Researcher: The target is large ribosomal subunit protein uL29 from Ignavibacteria, possibly just one domain of it, and the binder is a 114-residue nanobody. Both are numbered sequentially along the chain, not by an antibody scheme.

Target: MKMKEIKELTTEELKTALVENYEALTNLKFRNALKQEANPASIRNTRKTIARLLTVQKEREIKTQNN

Starting nanobody: DVQLQESGGGLVQAGGSLRLSCAASGSLSDFIAVGWWRQAPGKEREFVARIFRSGKTFLADSVKGRFTISIDSAENTLALQMNRLKPEDTAVYYCFATDDDTYWGQGTQVTVSS

Folding the sequences together gives this model.
């Protein structure tokens, strides 16, 4: 997911997307270890998506603290 | 390459119902999320509904209670059931699917007349 798409998620959707992306990353790592997945770029891209989701989550937490 | 094809758009009177479908070239269960956006003439795209692989659904407040999103696993199709349609629902409706990237359909026109 790109940053633009992530910023359009509600806070509840963002929490759901994090859970789903962590599960997807775990499955990709498992498949890669068993040589069942030939696309290591998917692991890197999923890590980037998780990092972007965490960034937006942190930004929203800062705003809700009345800073 | 993921290809998405919408169908079921058309002209309907206010208060009516319409069901949109989206077919994918790959299995819909392989995506993290699938859903619908819409774009009215001269407006920016607006989120309509999303369903995650877990089955969790989210709808825009403007359509909550009127629209239902679902996946038919047997037919490998995403559906949007639109009830009690209003003229402000008039738009091009786009199917989307997301994994580590996001894929979009070509859109289907929905026109709601008063």
């Amino acid at each position: 997911m790109k940053m633009k798409e992530i910023k359009e998620l509600t806070t509840e959707e963002l929490k759901t997307a994090l859970v789903e992306n962590y599960e997807a990353l775990t499955n990709l790592k498992f498949r890669n270890a068993l040589k069942q997945e030939a696309n290591p770029a998917s692991i890197r891209n999923t890590r980037k998506t998780i990092a972007r989701l965490l960034t937006v989550q942190k930004e929203r937490e800062i705003k809700t603290q009345n800073n | 390459d993921v290809q998405l094809q919408e169908s079921g758009g058309g002209l309907v009177q206010a208060g009516g119902s319409l069901r949109l479908s989206c077919a994918a070239s790959g299995s819909l269960s392989d995506f993290i999320a699938v859903g619908w956006w819409r774009q009215a003439p001269g407006k920016e795209r607006e989120f309509v509904a999303r369903i995650f692989r877990s089955g969790k659904t989210f709808l825009a407040d403007s359509v909550k209670g009127r629209f239902t999103i679902s996946i038919d696993s047997a037919e490998n199709t995403l559906a949007l059931q639109m009830n009690r349609l209003k003229p402000e629902d008039t738009a091009v409706y786009y199917c989307f699917a997301t994994d580590d990237d996001t894929y979009w359909g070509q859109g289907t026109q929905v026109t709601v007349s008063s």

Where do the two meet?

Modeller: Mostly on target helices, along a stripe running from E5 and E8 through E12, E13, T16 and A17 to E20, N21 and A24. N45 lies close by, as does M1 at the flexible start of the chain. The stripe is rich in glutamate, so it is acidic with small greasy patches. On the nanobody, CDR2 does most of the work: F52 rests against T16, A17 and E20, F58 against E12, E13 and T16, and R50 forms a salt bridge with E13. CDR3 reaches M1, N45 and E5. No binding measurement backs anything said here; the structures and the outcomes are all computed.

Researcher: Start in CDR3. What does the swap D99E do?

Modeller: The D99E mutant is a better predicted binder than the start, so it becomes the current lead. D99 hardly meets the target, while E99 gains a backbone-to-backbone H-bond with M1. Nearby, D100 picks up a salt bridge with K2 but gives up its H-bond to N45, and T102 no longer rests on E5. The charge at 99 is unchanged and the contacts move both ways, so they don't clearly explain the gain.

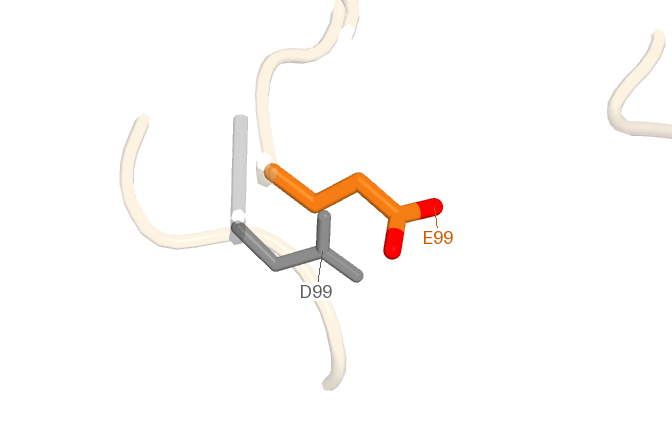
D99E in close-up, with the old side chain gray and the new one orange; target residues would be blue, but none is close enough to be drawn. Throughout, dashed lines are the polar contacts of just the one model drawn; some don't hold up in repeat predictions, and the text doesn't count them.

Researcher: Now F58 in CDR2, which lies against E12, E13 and T16. With two glutamates there, what about F58R?

Modeller: Predicted binding is far weaker, and the current lead stays. The model finds no placement for R58 that it trusts, so there are no new contacts to read. Opposite charge alone doesn't rescue the swap; probably the loss of the flat aromatic ring costs more.

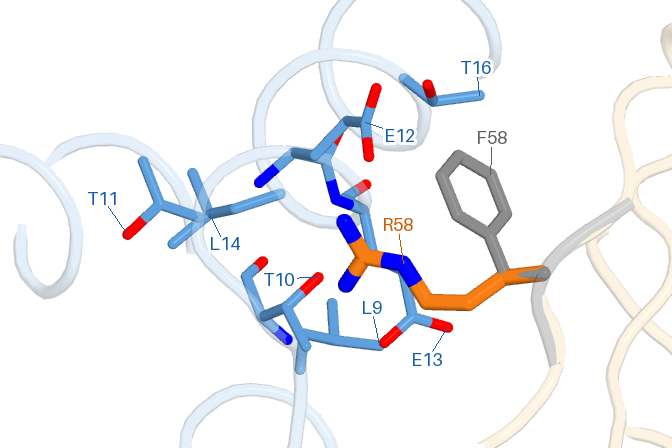
F58R, with the variant laid onto the earlier design's pose, near target residues L9, T10, T11, E12, E13, L14 and T16.

Researcher: And a swap that keeps the ring, F58Y?

Modeller: This mutant is a poorer predicted binder, though by much less than F58R, and the lead is unchanged. Y58 still covers E12, E13 and T16 and even adds an H-bond to T16. F52 also gains contact with E13, and T102 with E5. On contacts alone it should look at least as good, so the drop goes unexplained.

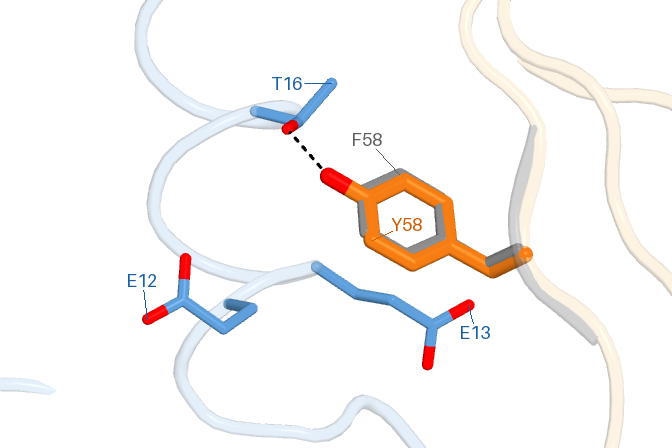
F58Y in close-up, with target residues E12, E13 and T16.

Researcher: Back to CDR3, where D101 forms a salt bridge with K2 in the current lead. What about D101P?

Modeller: It is predicted to diminish binding severely, so D101 stays. The salt bridge can't form without the acid, and the model has no trustworthy position for P101. Proline also stiffens the backbone, which may disturb a loop whose neighbours touch M1 and K2.

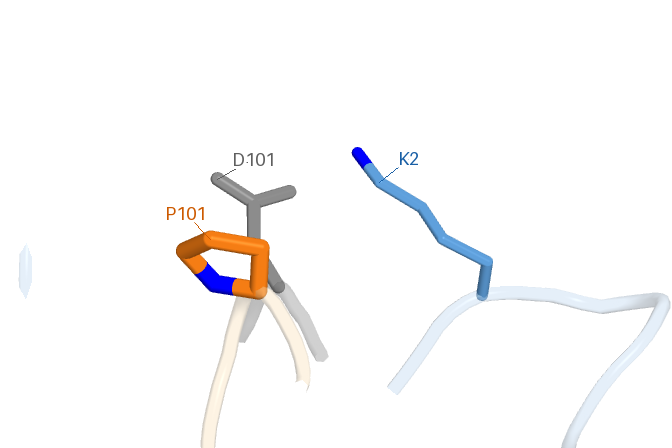
D101P in close-up, with target residue K2.

Researcher: At the centre of CDR2, F52 sits on T16, A17 and E20. How does F52N fare?

Modeller: Much worse: predicted binding drops sharply, and the lead is kept. F52 offers a broad greasy surface, whereas N52 is small and polar, and the model can't place it reliably. The likely reason is that asparagine is too small and too polar to replace the ring.

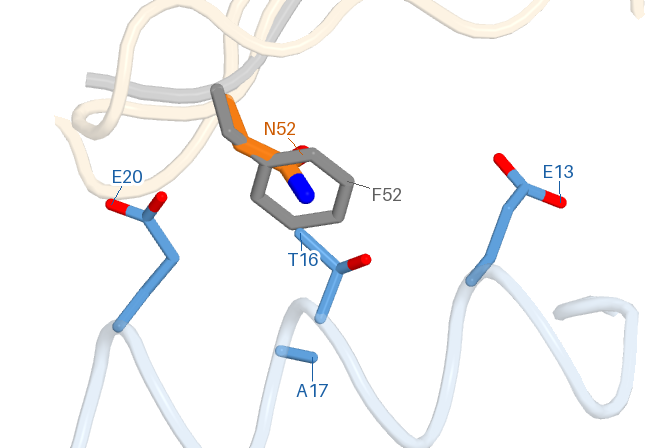
F52N, with the variant laid onto the earlier design's pose, near target residues E13, T16, A17 and E20.

Researcher: Then the opposite direction at the same position, a larger ring: F52W?

Modeller: F52W is predicted to boost binding by a large margin, and the mutant is the new current lead, carrying E99 and W52. W52 keeps T16, A17 and E20, extends to M1 and E13, and adds an H-bond to E13. R50 now lies against E13 as well as pairing with it. In exchange, I32 loses N21 and T98 loses M1. Tryptophan's size, plus its ability to H-bond, probably accounts for the gain.

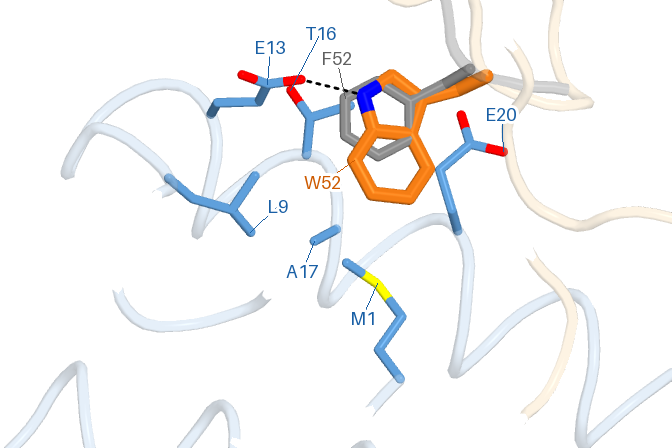
F52W in close-up, with target residues M1, L9, E13, T16, A17 and E20.

Researcher: Is it the size that counts, or would another polar ring do? Try W52Y.

Modeller: The W52Y mutant is a far poorer predicted binder, so W52 remains. Y52 holds on to the H-bond to E13 and still touches E13, T16, A17 and E20, but it loses M1. Elsewhere, R50 no longer rests on E13, and framework R45 loses a salt bridge with E8 along with an unfavourable closeness to K4. The smaller ring seems unable to fill the same space.

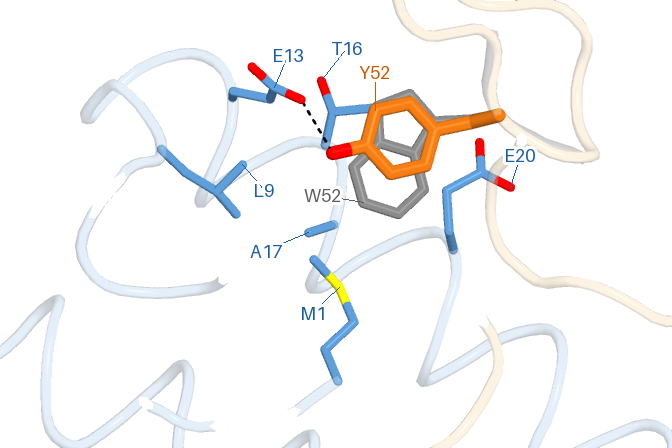
W52Y in close-up, with target residues M1, L9, E13, T16, A17 and E20.

Researcher: Return to F58 in this new lead. Does a greasy side chain without a ring work, as in F58L?

Modeller: No, predicted binding is much weaker and the lead stands. F58 spans E12, E13 and T16; L58 touches only E13. Leucine is greasy too, so greasiness alone is evidently not enough, and the missing ring is the likely problem.

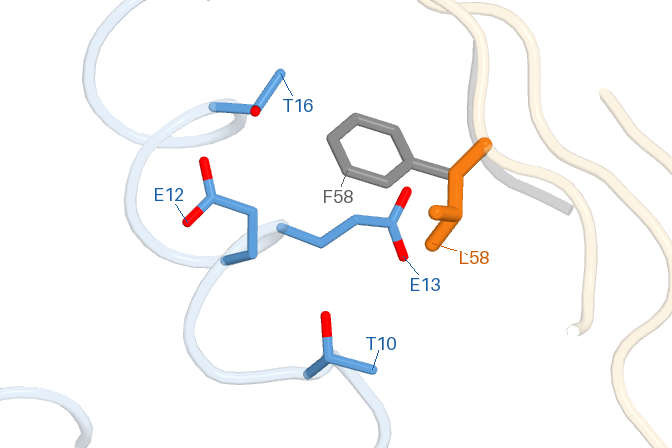
F58L in close-up, with target residues T10, E12, E13 and T16.

Researcher: With W52 now in place, how does F58Y look?

Modeller: Its predicted binding is essentially level with the lead's, so F58 is kept. Y58 covers the same E12, E13 and T16 and again adds an H-bond to T16. Both rings appear to suit this spot, and the extra H-bond brings no visible benefit.

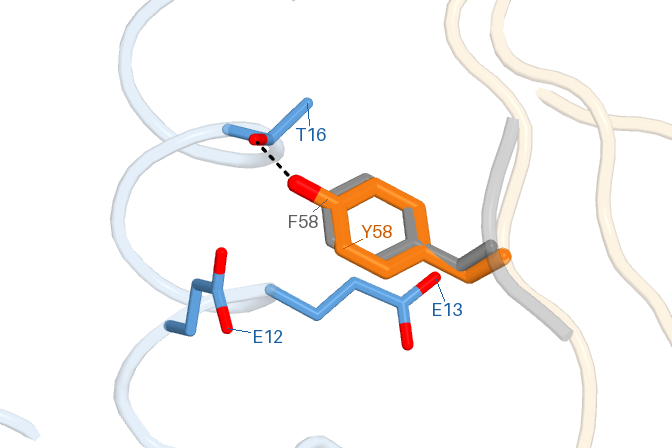
F58Y in close-up on the W52 design, with target residues E12, E13 and T16.

Researcher: R50 pairs with E13. What if an aromatic takes over, as in R50F?

Modeller: Binding is predicted to be far worse, and R50 stays. R50 both lies along E13 and forms a salt bridge with it, while F50 has no placement the model trusts. Phenylalanine has no positive charge to answer the glutamate, which is probably the heart of it.

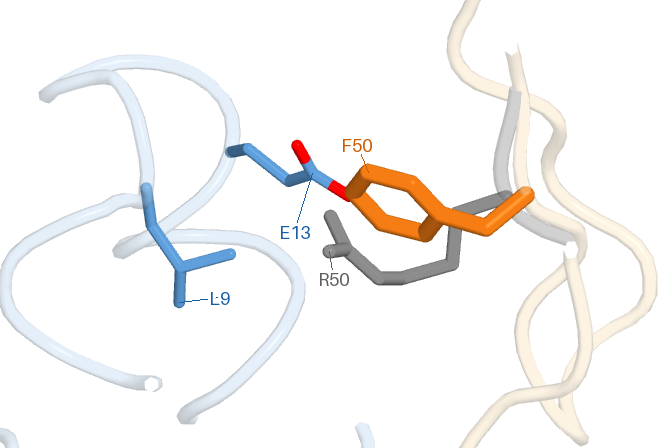
R50F, with the variant laid onto the earlier design's pose, near target residues L9 and E13.

Researcher: At 58 again, does a branched side chain do any better? That's F58I.

Modeller: It doesn't; the mutant is a much poorer predicted binder and is not carried forward. I58 reaches E13 but loses E12 and T16, and R50 no longer rests on E13. As an inference, isoleucine is too compact to cover what the flat ring covers.

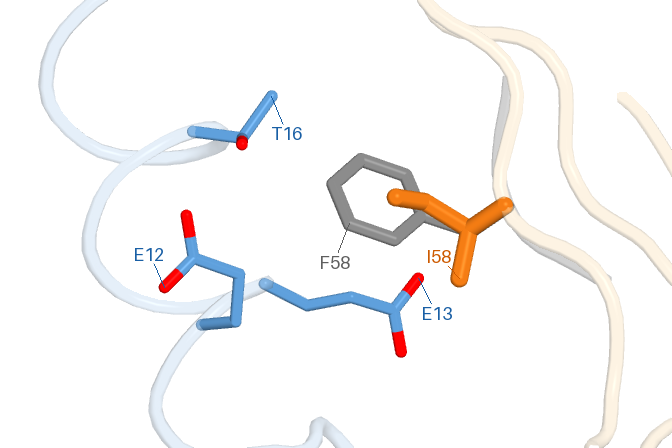
F58I in close-up, with target residues E12, E13 and T16.

Researcher: Could a ring with a hydroxyl stand in for R50? Consider R50Y.

Modeller: That swap is predicted to diminish binding greatly, leaving the current lead in place. The salt bridge with E13 has no replacement, and Y50 can't be placed with confidence. Tyrosine is polar but normally uncharged, so it is the positive charge that seems to be missed.

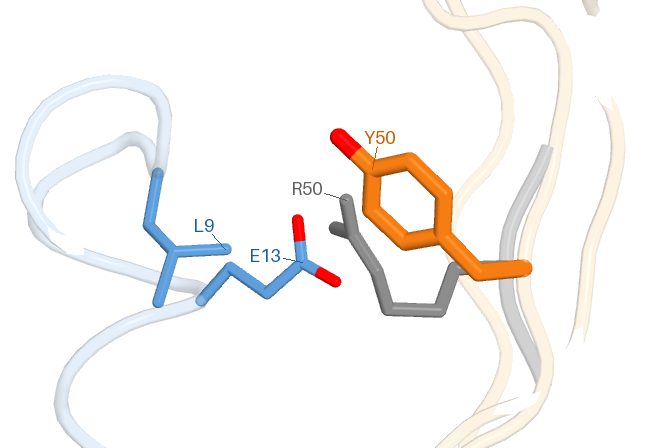
R50Y, with the variant laid onto the earlier design's pose, near target residues L9 and E13.

Researcher: Beside W52 is R53, which only grazes E20 and A24. Is there something to gain from R53F?

Modeller: Predicted binding is weaker, by a plain but not dramatic step, and R53 is retained. F53 makes an H-bond to E20 through its backbone, yet its ring adds no listed contact. Losing a positive charge near E20 may hurt, though R53 makes so little contact that this is tentative.

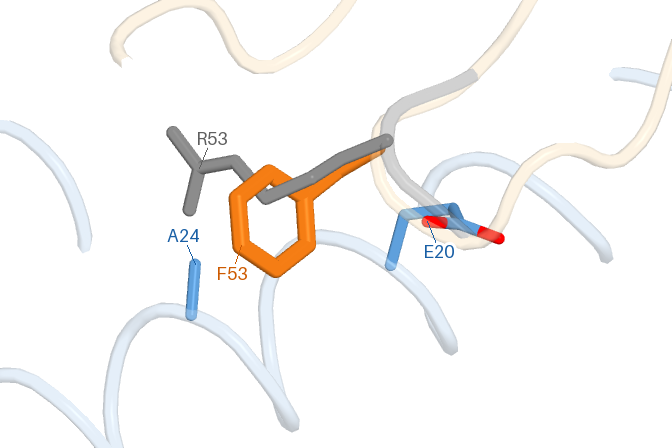
R53F in close-up, with target residues E20 and A24.

Researcher: Would a long, flexible, greasy side chain serve at 52? Take W52M.

Modeller: It is predicted to bind far worse, so W52 holds its place. All the tryptophan's contacts, from M1 and E13 to T16, A17 and E20, are in doubt, because the model has no reliable position for M52. Methionine has neither the broad ring nor a group to H-bond with E13, a likely reason for the loss.

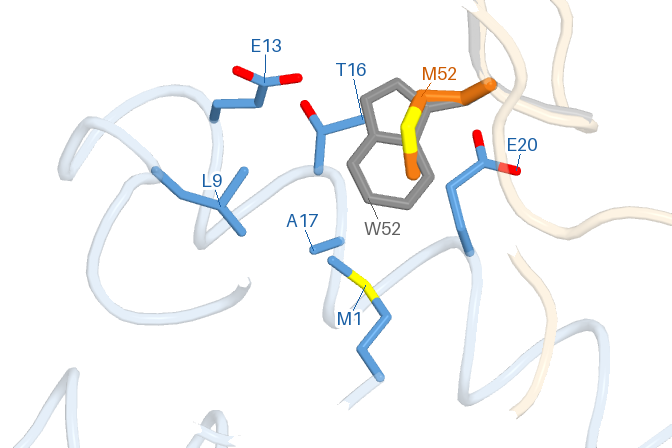
W52M, with the variant laid onto the earlier design's pose, near target residues M1, L9, E13, T16, A17 and E20.

Researcher: D101P removed the salt bridge with K2, but it also brought in a proline. What does D101S show?

Modeller: There is no real change in predicted binding, and D101 is kept. S101 has no steady contact with the target, so the salt bridge with K2 is gone, while I32 gains contact with N21. That bridge therefore looks dispensable, and the trouble with D101P more likely came from proline itself.

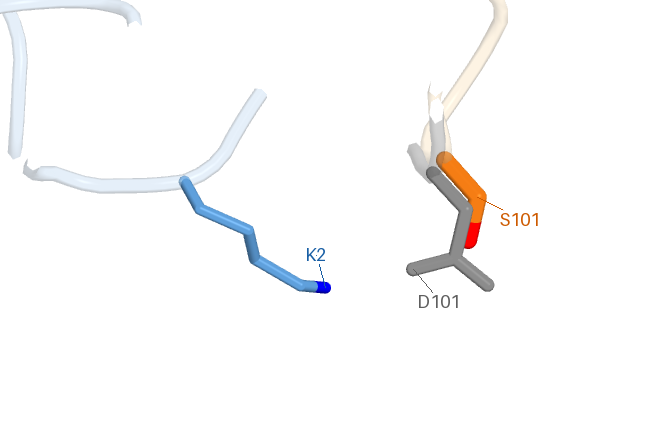
D101S in close-up, with target residue K2.

Researcher: T102 has an H-bond to E5, with E8 one helical turn along. What does T102R do?

Modeller: This mutant is a better predicted binder and becomes the current lead, now with E99, W52 and R102. R102 lies against E5 and forms salt bridges with both E5 and E8. I32 also gains N21, W52 gains L9, and T98 gains M1. A positive charge facing two acids is the simplest explanation, though the other contacts may contribute.

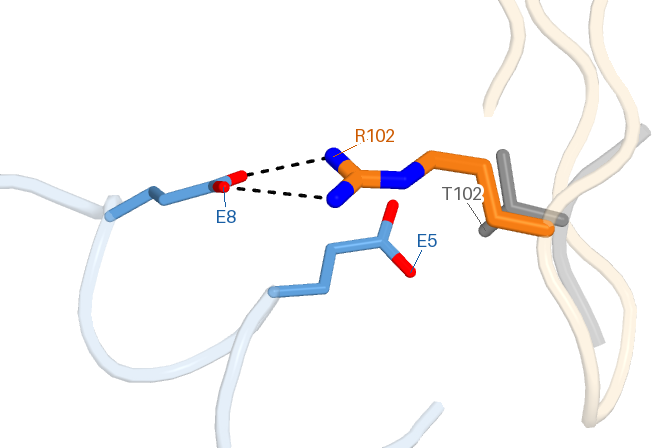
T102R in close-up, with target residues E5 and E8.

Researcher: And F58Y on this lead?

Modeller: It makes no clear difference to predicted binding, so F58 stays. Y58 has an H-bond to T16 and still touches E13 and T16, but not E12. The two aromatics again seem interchangeable, with the gain and the loss roughly cancelling.

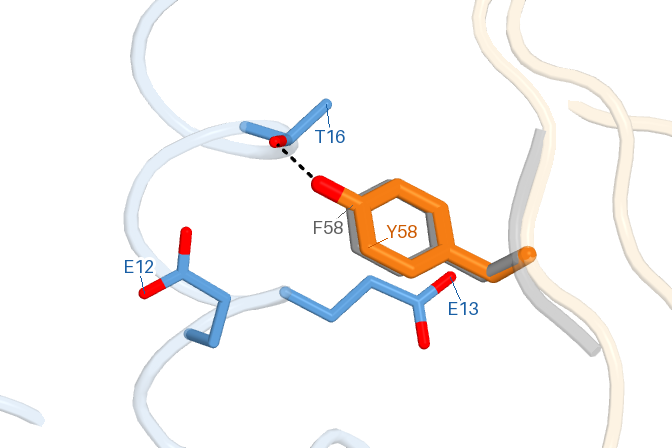
F58Y in close-up on the R102 design, with target residues E12, E13 and T16.

Researcher: Which design comes out on top, then?

Modeller: The one carrying D99E, F52W and T102R, which is predicted to bind far better than the start.

Final nanobody: DVQLQESGGGLVQAGGSLRLSCAASGSLSDFIAVGWWRQAPGKEREFVARIWRSGKTFLADSVKGRFTISIDSAENTLALQMNRLKPEDTAVYYCFATEDDRYWGQGTQVTVSS

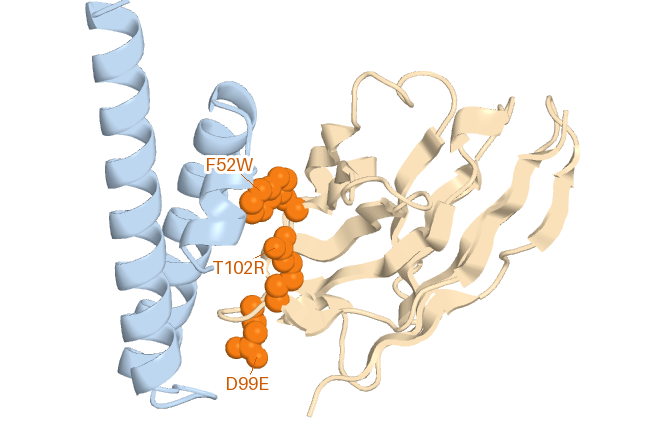
The whole complex, target pale blue and nanobody pale orange, with the side chains that differ from the start as orange spheres.

Researcher: What does this target want from a binder?

Modeller: The predictions favor matching its acidic helix with a few positive charges around a broad aromatic core. Position 52 carries the most: tryptophan, spread over M1, L9, E13, T16, A17 and E20, is favored over phenylalanine, and tyrosine, methionine and asparagine all fall well short of the lead they were tried in. Position 58 needs a flat ring. Phenylalanine is the safe choice; tyrosine matches it once W52 is present but not before, and leucine, isoleucine and arginine are to be avoided.

Position 50 should stay arginine, facing E13, since neither aromatic replaces it. Arginine at 102 suits E5 and E8. At 53, phenylalanine is best avoided. In CDR3, glutamate at 99 is favored for reasons the contacts leave open, and 101 tolerates serine but not proline. Positive charge helps only where it fits: R102 gains, while R58 fails beside two glutamates.